# Mutating a minibinder against a THAP4-like β-barrel

The target was a THAP4-like heme-binding β-barrel domain-containing protein from Pseudomonadota, possibly represented here by a single domain. The site lay mostly across its strands, a surface rich in threonine and serine with scattered nonpolar side chains, and extended into nearby loops.

Target sequence: MKKLLALGITAAISAPVMAEHSTIDGMDFGPLTPLVGTWKSVETGGVDMSPGQTDSAVGKGGPAVTPFYEVMTFEVAADATNASDQYLVALYYKQEVFRKADDSKFHDQRGYLIYDQENQIVYNSFCVPRTTCVTAEGPAGNTMILKASVRGIAESEYMTANAKTTDFIINMSISDDTLTYSQTTSLDIYGKPFAHTDTSTLEKVK

Starting 77-residue minibinder: QEEEDEEDRKILYEQIKRMFRAFFPDTEELEELIDLMKDLTPEDLIELFQMYVINQLNMEELLEEAREMLEENRRRR

Predicted structure:
Amino acid sequence: MKKLLALGITAAISAPVMAEHSTIDGMDFGPLTPLVGTWKSVETGGVDMSPGQTDSAVGKGGPAVTPFYEVMTFEVAADATNASDQYLVALYYKQEVFRKADDSKFHDQRGYLIYDQENQIVYNSFCVPRTTCVTAEGPAGNTMILKASVRGIAESEYMTANAKTTDFIINMSISDDTLTYSQTTSLDIYGKPFAHTDTSTLEKVK
Amino acid sequence: QEEEDEEDRKILYEQIKRMFRAFFPDTEELEELIDLMKDLTPEDLIELFQMYVINQLNMEELLEEAREMLEENRRRR
């Protein structure tokens, strides 16, 4: 009498790994959660790096480097549902950037950092005073790469004709007390490529 | 003036170093990159950083580019 040893295949039913983040106003901001609050530049602040201006004698042979400092604020904005399907939660942010040399305002930006928990995507949708708006996107995480091409860029007819924005990339690293980013805005100015690059490190105001 | 340019170069180097430390693991390769960056011209350091962001270079690619830039600078002298 032969007994078949039934090898029990234990199917390990893996529960999905759920992100365990605090909610704010009933919304889960995932890796964006530490951002809520006010941030200011660390001692090294940030640097803006651009090729010299076309008509500047100083810029033709060397890089243009502008040290800056900044203040950013992030606050809970709202949720949204797209196409009865995609659920999103958003932080509203303000960014104000000043030259270290003379405290003059150098850059101003308003936007949303937006989290899609189900799909694990972050969006960065923003506008700046020079009539350019961008929606960049990428995989969610404590470190992220968010990209936009022409489809994600809206700008004035003047900017398209004279300084067309062709690409945007931002790398972000977010922790409880440190925010670091590096970004490039690619332009086509007078038929020449121009990559406006900057990087900055901020610390959370306690 | 030359003191302002030297200070701006120092700030540029320190912030790019801080940025790479935020995005890459603390490895011997990262320390080699940081050491190589000390010898890059400001123009090459900016170019390296722009290539990193635009092309999303990994550490091996960053080291290769930095070494090529230094070799090219040596030939120009």
């Amino acid at each position: 009498m032969k007994k078949l040893l039934a090898l029990g295949i234990t199917a390990a039913i893996s529960a999905p790994v759920m992100a365990e983040h605090s909610t704010i106003d009933g919304m889960d901001f995932g890796p964006l959660t530490p951002l809520v609050g006010t941030w200011k530049s660390v001692e090294t602040g940030g640097v803006d790096m651009s090729p010299g201006q076309t008509d500047s004698a100083v810029g033709k042979g060397g890089p243009a480097v502008t040290p800056f400092y900044e203040v950013m604020t992030f606050e809970v904005a709202a949720d949204a549902t797209n196409a009865s399907d995609q659920y999103l939660v958003a932080l509203y942010y303000k960014q104000e950037v000043f030259r270290k040399a003379d405290d003059s305002k150098f850059h101003d930006q308003r936007g949303y950092l937006i989290y899609d928990q189900e799909n694990q995507i972050v969006y960065n949708s923003f506008c700046v005073p020079r009539t350019t708006c961008v929606t960049a996107e990428g995989p969610a995480g404590n470190t992220m790469i968010l990209k936009a091409s022409v489809r994600g860029i809206a700008e004035s007819e003047y900017m398209t004709a004279n300084a067309k924005t062709t690409d945007f990339i931002i790398n972000m690293s977010i922790s409880d007390d440190t925010l670091t980013y590096s970004q490039t805005t690619s332009l086509d100015i007078y038929g020449k490529p121009f990559a406006h690059t900057d990087t900055s490190t901020l610390e959370k105001v306690k | 003036q030359e003191e302002e340019d030297e200070e701006d170069r120092k700030i540029l180097y320190e912030q790019i170093k801080r940025m790479f430390r935020a995005f890459f693991p603390d490895t011997e390769e990262l320390e080699e990159l940081i050491d190589l960056m000390k010898d890059l011209t400001p123009e090459d350091l900016i170019e390296l950083f722009q290539m990193y962001v635009i092309n999303q270079l990994n550490m091996e690619e960053l080291l290769e580019e930095a070494r090529e830039m230094l070799e090219e600078n040596r030939r120009r002298r």

All structures and binding outcomes here came from calculation, not experiment. The binder met the target mainly through helices 1 and 3. Each candidate was made from, and compared with, the best design so far, called the incumbent. All mutations were in the binder.

## A22L/F49Y

A22L/F49Y came out far behind the starting design in the prediction. The candidate could not be placed reliably on the target. Binder Ala22 in helix 1 had rested against target Thr180, and Phe49 in helix 3 against target Met49, Ser182 and Thr197 through Thr199. Both mutations added bulk, so crowding was plausible, though neither could be blamed alone.

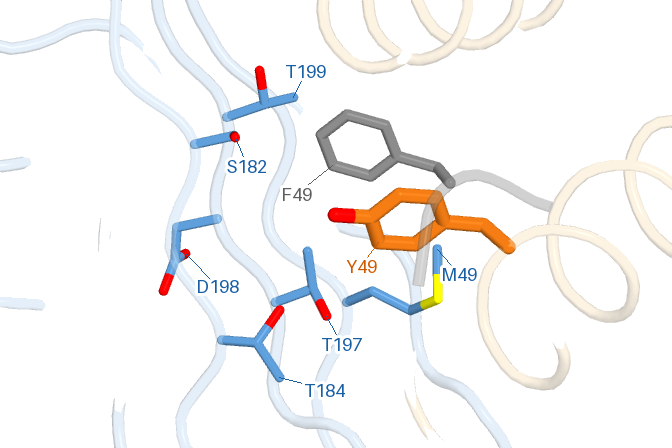
F49Y near target Met49, Ser182 and Thr199, with the old side chain gray, the new one orange and target residues blue. Throughout, dashed lines are the polar contacts of just the one model drawn; the text goes by what most predictions agree on, which may be fewer bonds.

## F23E/V53L

F23E/V53L was expected to hurt greatly, and no dependable binding pose emerged. Binder Phe23 in helix 1 had covered target Thr143, Asn171, Met172, Ser173 and Thr180, while Val53 in helix 3 met target Gln183. The pair traded a ring for a charge and enlarged a nonpolar side chain, leaving the cause ambiguous.

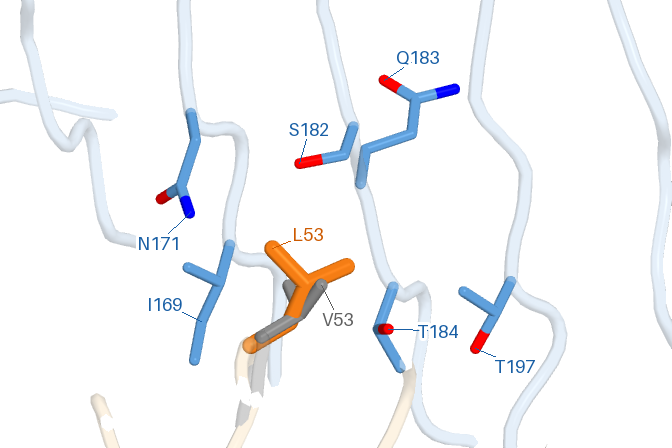
V53L laid onto the earlier design's pose, near target Ile169, Ser182 and Gln183.

## F23E

F23E alone was far inferior by the score, again without a trustworthy pose. Losing the binder's phenylalanine was therefore sufficient without V53L. Its flat ring probably shielded the patch around target Asn171 and Thr180, where a carboxylate would be costly to strip of water.

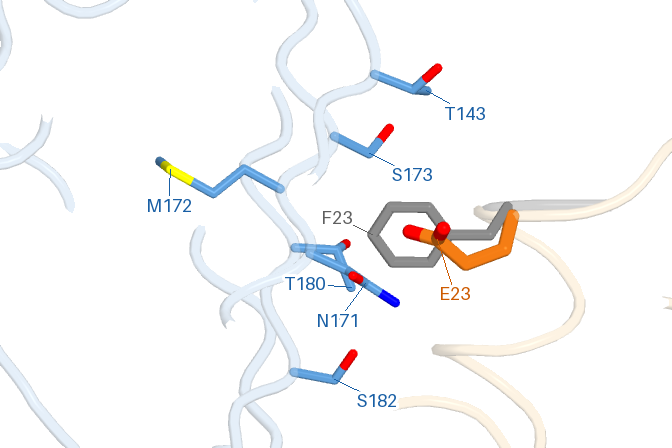
F23E laid onto the earlier design's pose, near target Thr143, Asn171 and Thr180.

## D8L/F23S

The prediction put D8L/F23S behind the incumbent. In helix 1, binder Leu8 kept the aspartate's contact with target Pro67 and added Val65, but Ser23 only grazed target Ser173. Losing the ring's broad coverage likely outweighed any gain at position 8.

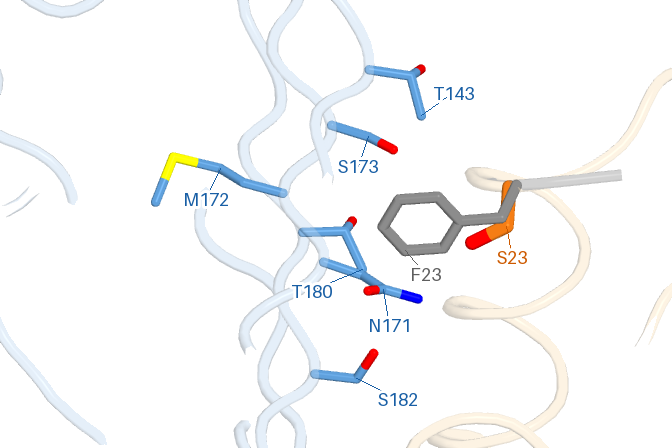
F23S near target Asn171, Ser173 and Thr180.

## Q15R

Q15R was expected to hurt substantially, and its placement on the target was uncertain. Binder Gln15 in helix 1 had hydrogen-bonded to target Thr44 and Thr201 while lying against Val47, Thr199 and Ser200. A compact amide that both donates and accepts hydrogen bonds probably suited this hydroxyl-lined spot better than a long, charged donor.

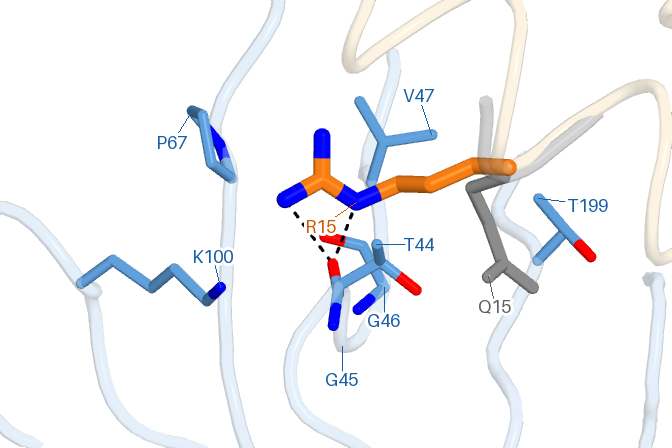
Q15R near target Thr44, Val47 and Thr199.

## F23M/Q56R

By the score, F23M/Q56R was far inferior. No convincing pose was found. Binder Gln56, in a loop, had touched target Ile145 and hydrogen-bonded to Asn171. Arginine may have disturbed that arrangement, or flexible methionine may have been a poor substitute for the binder's Phe23 ring.

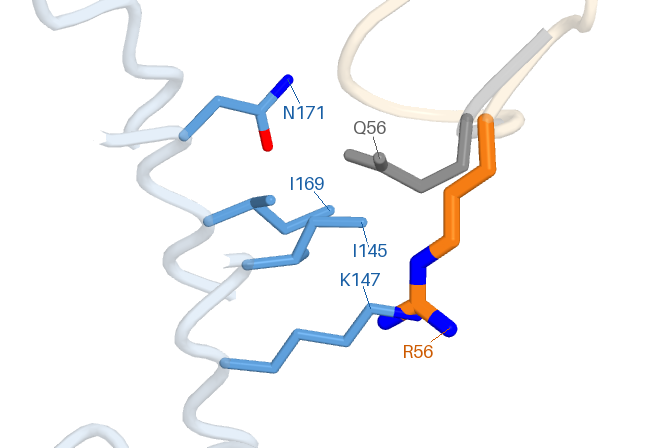
Q56R laid onto the earlier design's pose, near target Ile145, Lys147 and Asn171.

## F49H

F49H came out ahead in the prediction and became the incumbent. Binder His49 retained contact with target Met49, Thr197 and Thr199, lost Asp198, and formed a hydrogen bond to Ser182. Binder Gln15 also gained a bond to the target's Gly45 backbone. Imidazole apparently supplied a polar partner for the serine within a small ring, without the extra length of tyrosine.

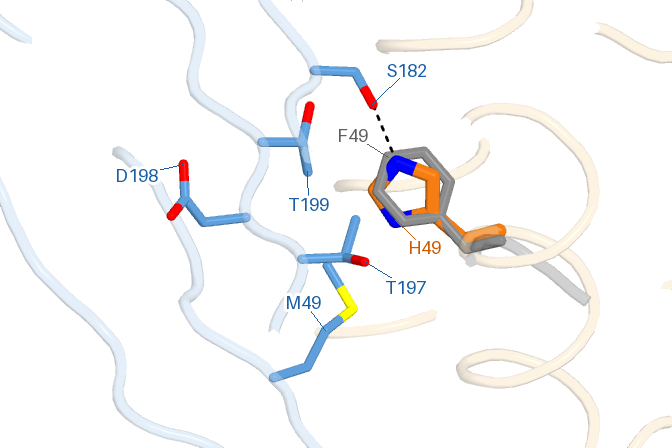
F49H near target Met49, Ser182 and Thr197.

## E43A/Q56G

E43A/Q56G was expected to hurt. Binder position 43 in helix 3 merely skimmed target Pro63 before and after, whereas Gly56 lost the glutamine's contacts with target Ile145 and Asn171. Binder Val53 also left target Ile169. Q56G seemed the likelier cause, although it was not tested alone.

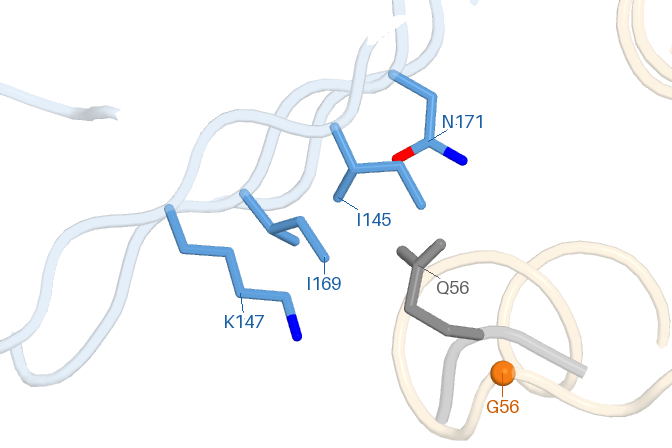
Q56G near target Ile145, Ile169 and Asn171.

## D8N/E43R

D8N/E43R was superior by the score, and both mutations were carried forward with F49H. Binder Asn8 settled against target Pro67, where the incumbent's aspartate had only brushed Val65. Binder Arg43, like the glutamate, stayed at the fringe of target Gly62 and Pro63. Removing negative charge may have helped, but the small contact changes could not assign the credit.

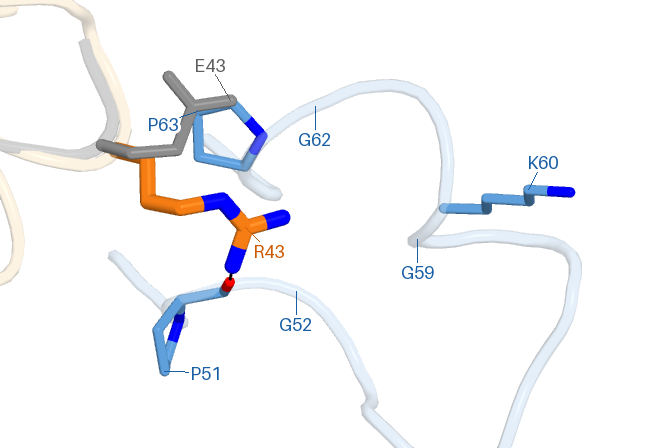
E43R near target Gly62 and Pro63.

## P42Y/I46E

P42Y/I46E fell far behind in the prediction. In helix 3, binder Tyr42 made contacts that proline had lacked, meeting target Pro63 and Val65 and hydrogen-bonding to the Ala64 and Val65 backbone. However, binder Glu46 gave up the isoleucine's contacts with target Met49 and Pro63 and hardly reached Ser50. The new bonds probably could not compensate for placing a charge at a nonpolar patch.

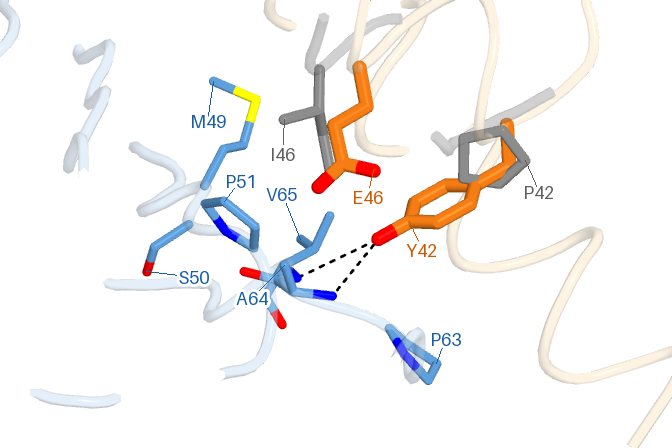
I46E and P42Y near target Met49, Pro63 and Val65.

## R18D/A22Y

R18D/A22Y was expected to hurt severely. Binder Arg18 in helix 1 had lain against target Val42 and Thr201 and hydrogen-bonded to Thr44, which the short aspartate scarcely reached. Binder Tyr22 spread over target Thr178, Thr180 and Thr201 but lost the alanine's backbone hydrogen bond to Ser173. Lost reach, added bulk or both could have been responsible.

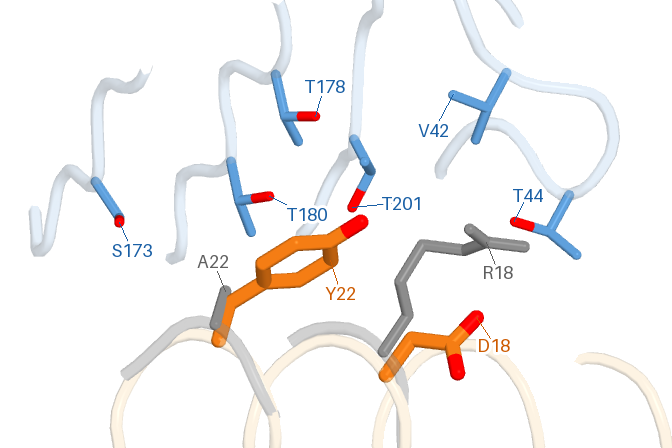
A22Y and R18D near target Val42, Thr44 and Thr180.

## N8I/A22L

The N8I/A22L candidate was far inferior by the score. Binder Ile8 added target Val65 to its Pro67 contact, and Leu22 touched target Ser173 and Thr180 without the backbone bond. Binder Gln15 switched its hydrogen bond from target Thr44 to Thr199. Every enlargement of Ala22 had accompanied a large setback, suggesting limited room, although each came with another mutation.

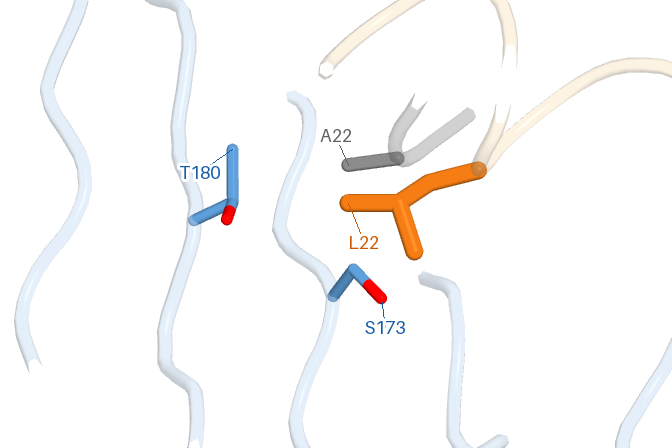
A22L near target Ser173 and Thr180.

## N8Y/Q15W

In the prediction, N8Y/Q15W finished far behind. Binder Tyr8 moved from target Pro67 to Val65. Binder Trp15 lay against target Gly46, Val47 and Pro67 and bonded to the Thr44 backbone, but lost Thr199, Ser200 and Thr201. Together with Q15R, this suggested that larger side chains could not reproduce glutamine's fit between the target's threonines.

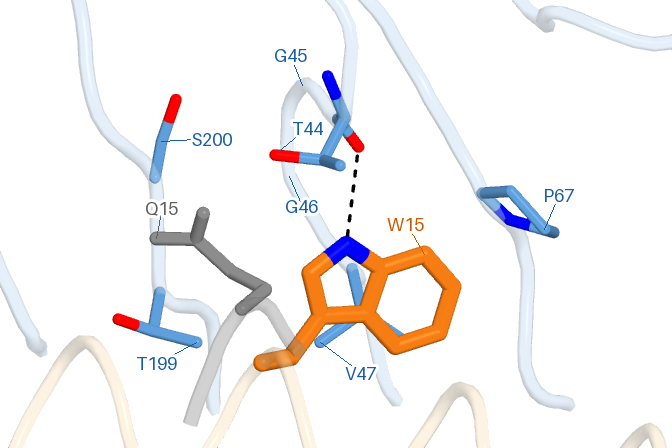
Q15W near target Thr44, Val47 and Pro67.

## I11L

I11L was about level by the score and was not kept. Leucine, like the isoleucine it replaced in binder helix 1, rested against target Pro67, so either branching pattern apparently served. A new hydrogen bond from binder Gln15 to target Thr199 brought no evident advantage.

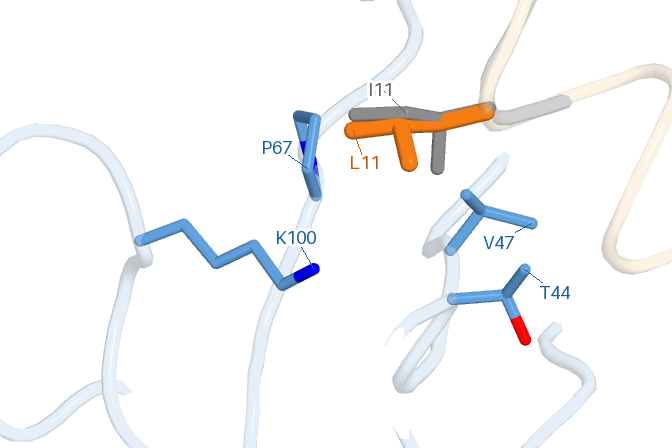
I11L near target Val47 and Pro67.

## E14I/I46V

E14I/I46V was expected to help, and it replaced the incumbent. Binder position 14 in helix 1 remained only marginally in touch with target Thr44, while Val46 kept target Met49 and released Pro63. Binder Ile11 gained target Thr44, and Gln15 shifted its hydrogen bond from that residue to Thr199. Helix 1 may have seated differently, but the contacts did not clearly explain the gain or separate the mutations.

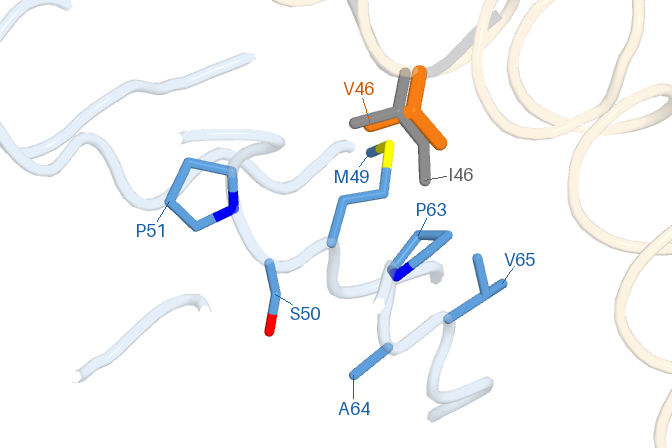
I46V near target Met49, Pro63 and Val65.

## The resulting design

The best design overall carried D8N/E14I/E43R/I46V/F49H. It came out far ahead of the start in the prediction, with a confidently modelled interface.

Final sequence: QEEEDEENRKILYIQIKRMFRAFFPDTEELEELIDLMKDLTPRDLVELHQMYVINQLNMEELLEEAREMLEENRRRR

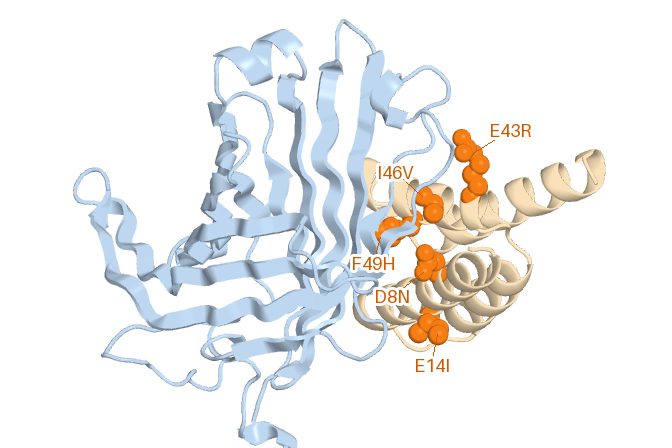
The whole final complex, with the target pale blue, the binder pale orange and side chains differing from the start as orange spheres.

## What the predictions favored

The clearest preferences, each isolated by a single mutation, were at binder positions 15, 23 and 49. The predictions favored glutamine at 15 among target Thr44, Thr199 and Thr201, phenylalanine at 23 over target Asn171 through Ser173, and histidine at 49 bonding to target Ser182.

Paired mutations gave softer support for a long hydrogen-bond donor at binder position 18 reaching target Thr44, alanine at 22 against Thr180, a branched nonpolar side chain at 46 beside Met49, and glutamine at 56 bonding to Asn171. Binder position 11 accepted isoleucine or leucine. Binder Tyr52, Val53 and Ile54 also lined the interface, but their preferences remained unresolved. Both favorable pairs removed acidic residues from the binder's interface margins.

The predictions argued against losing the ring at binder position 23 or enlarging 15 and, less certainly, against enlarging 22 or placing acids at 18 or 46. Bulky side chains often made new contacts in candidates that nevertheless fell behind, so this surface appeared to reward close fit and well-placed polar groups more than size.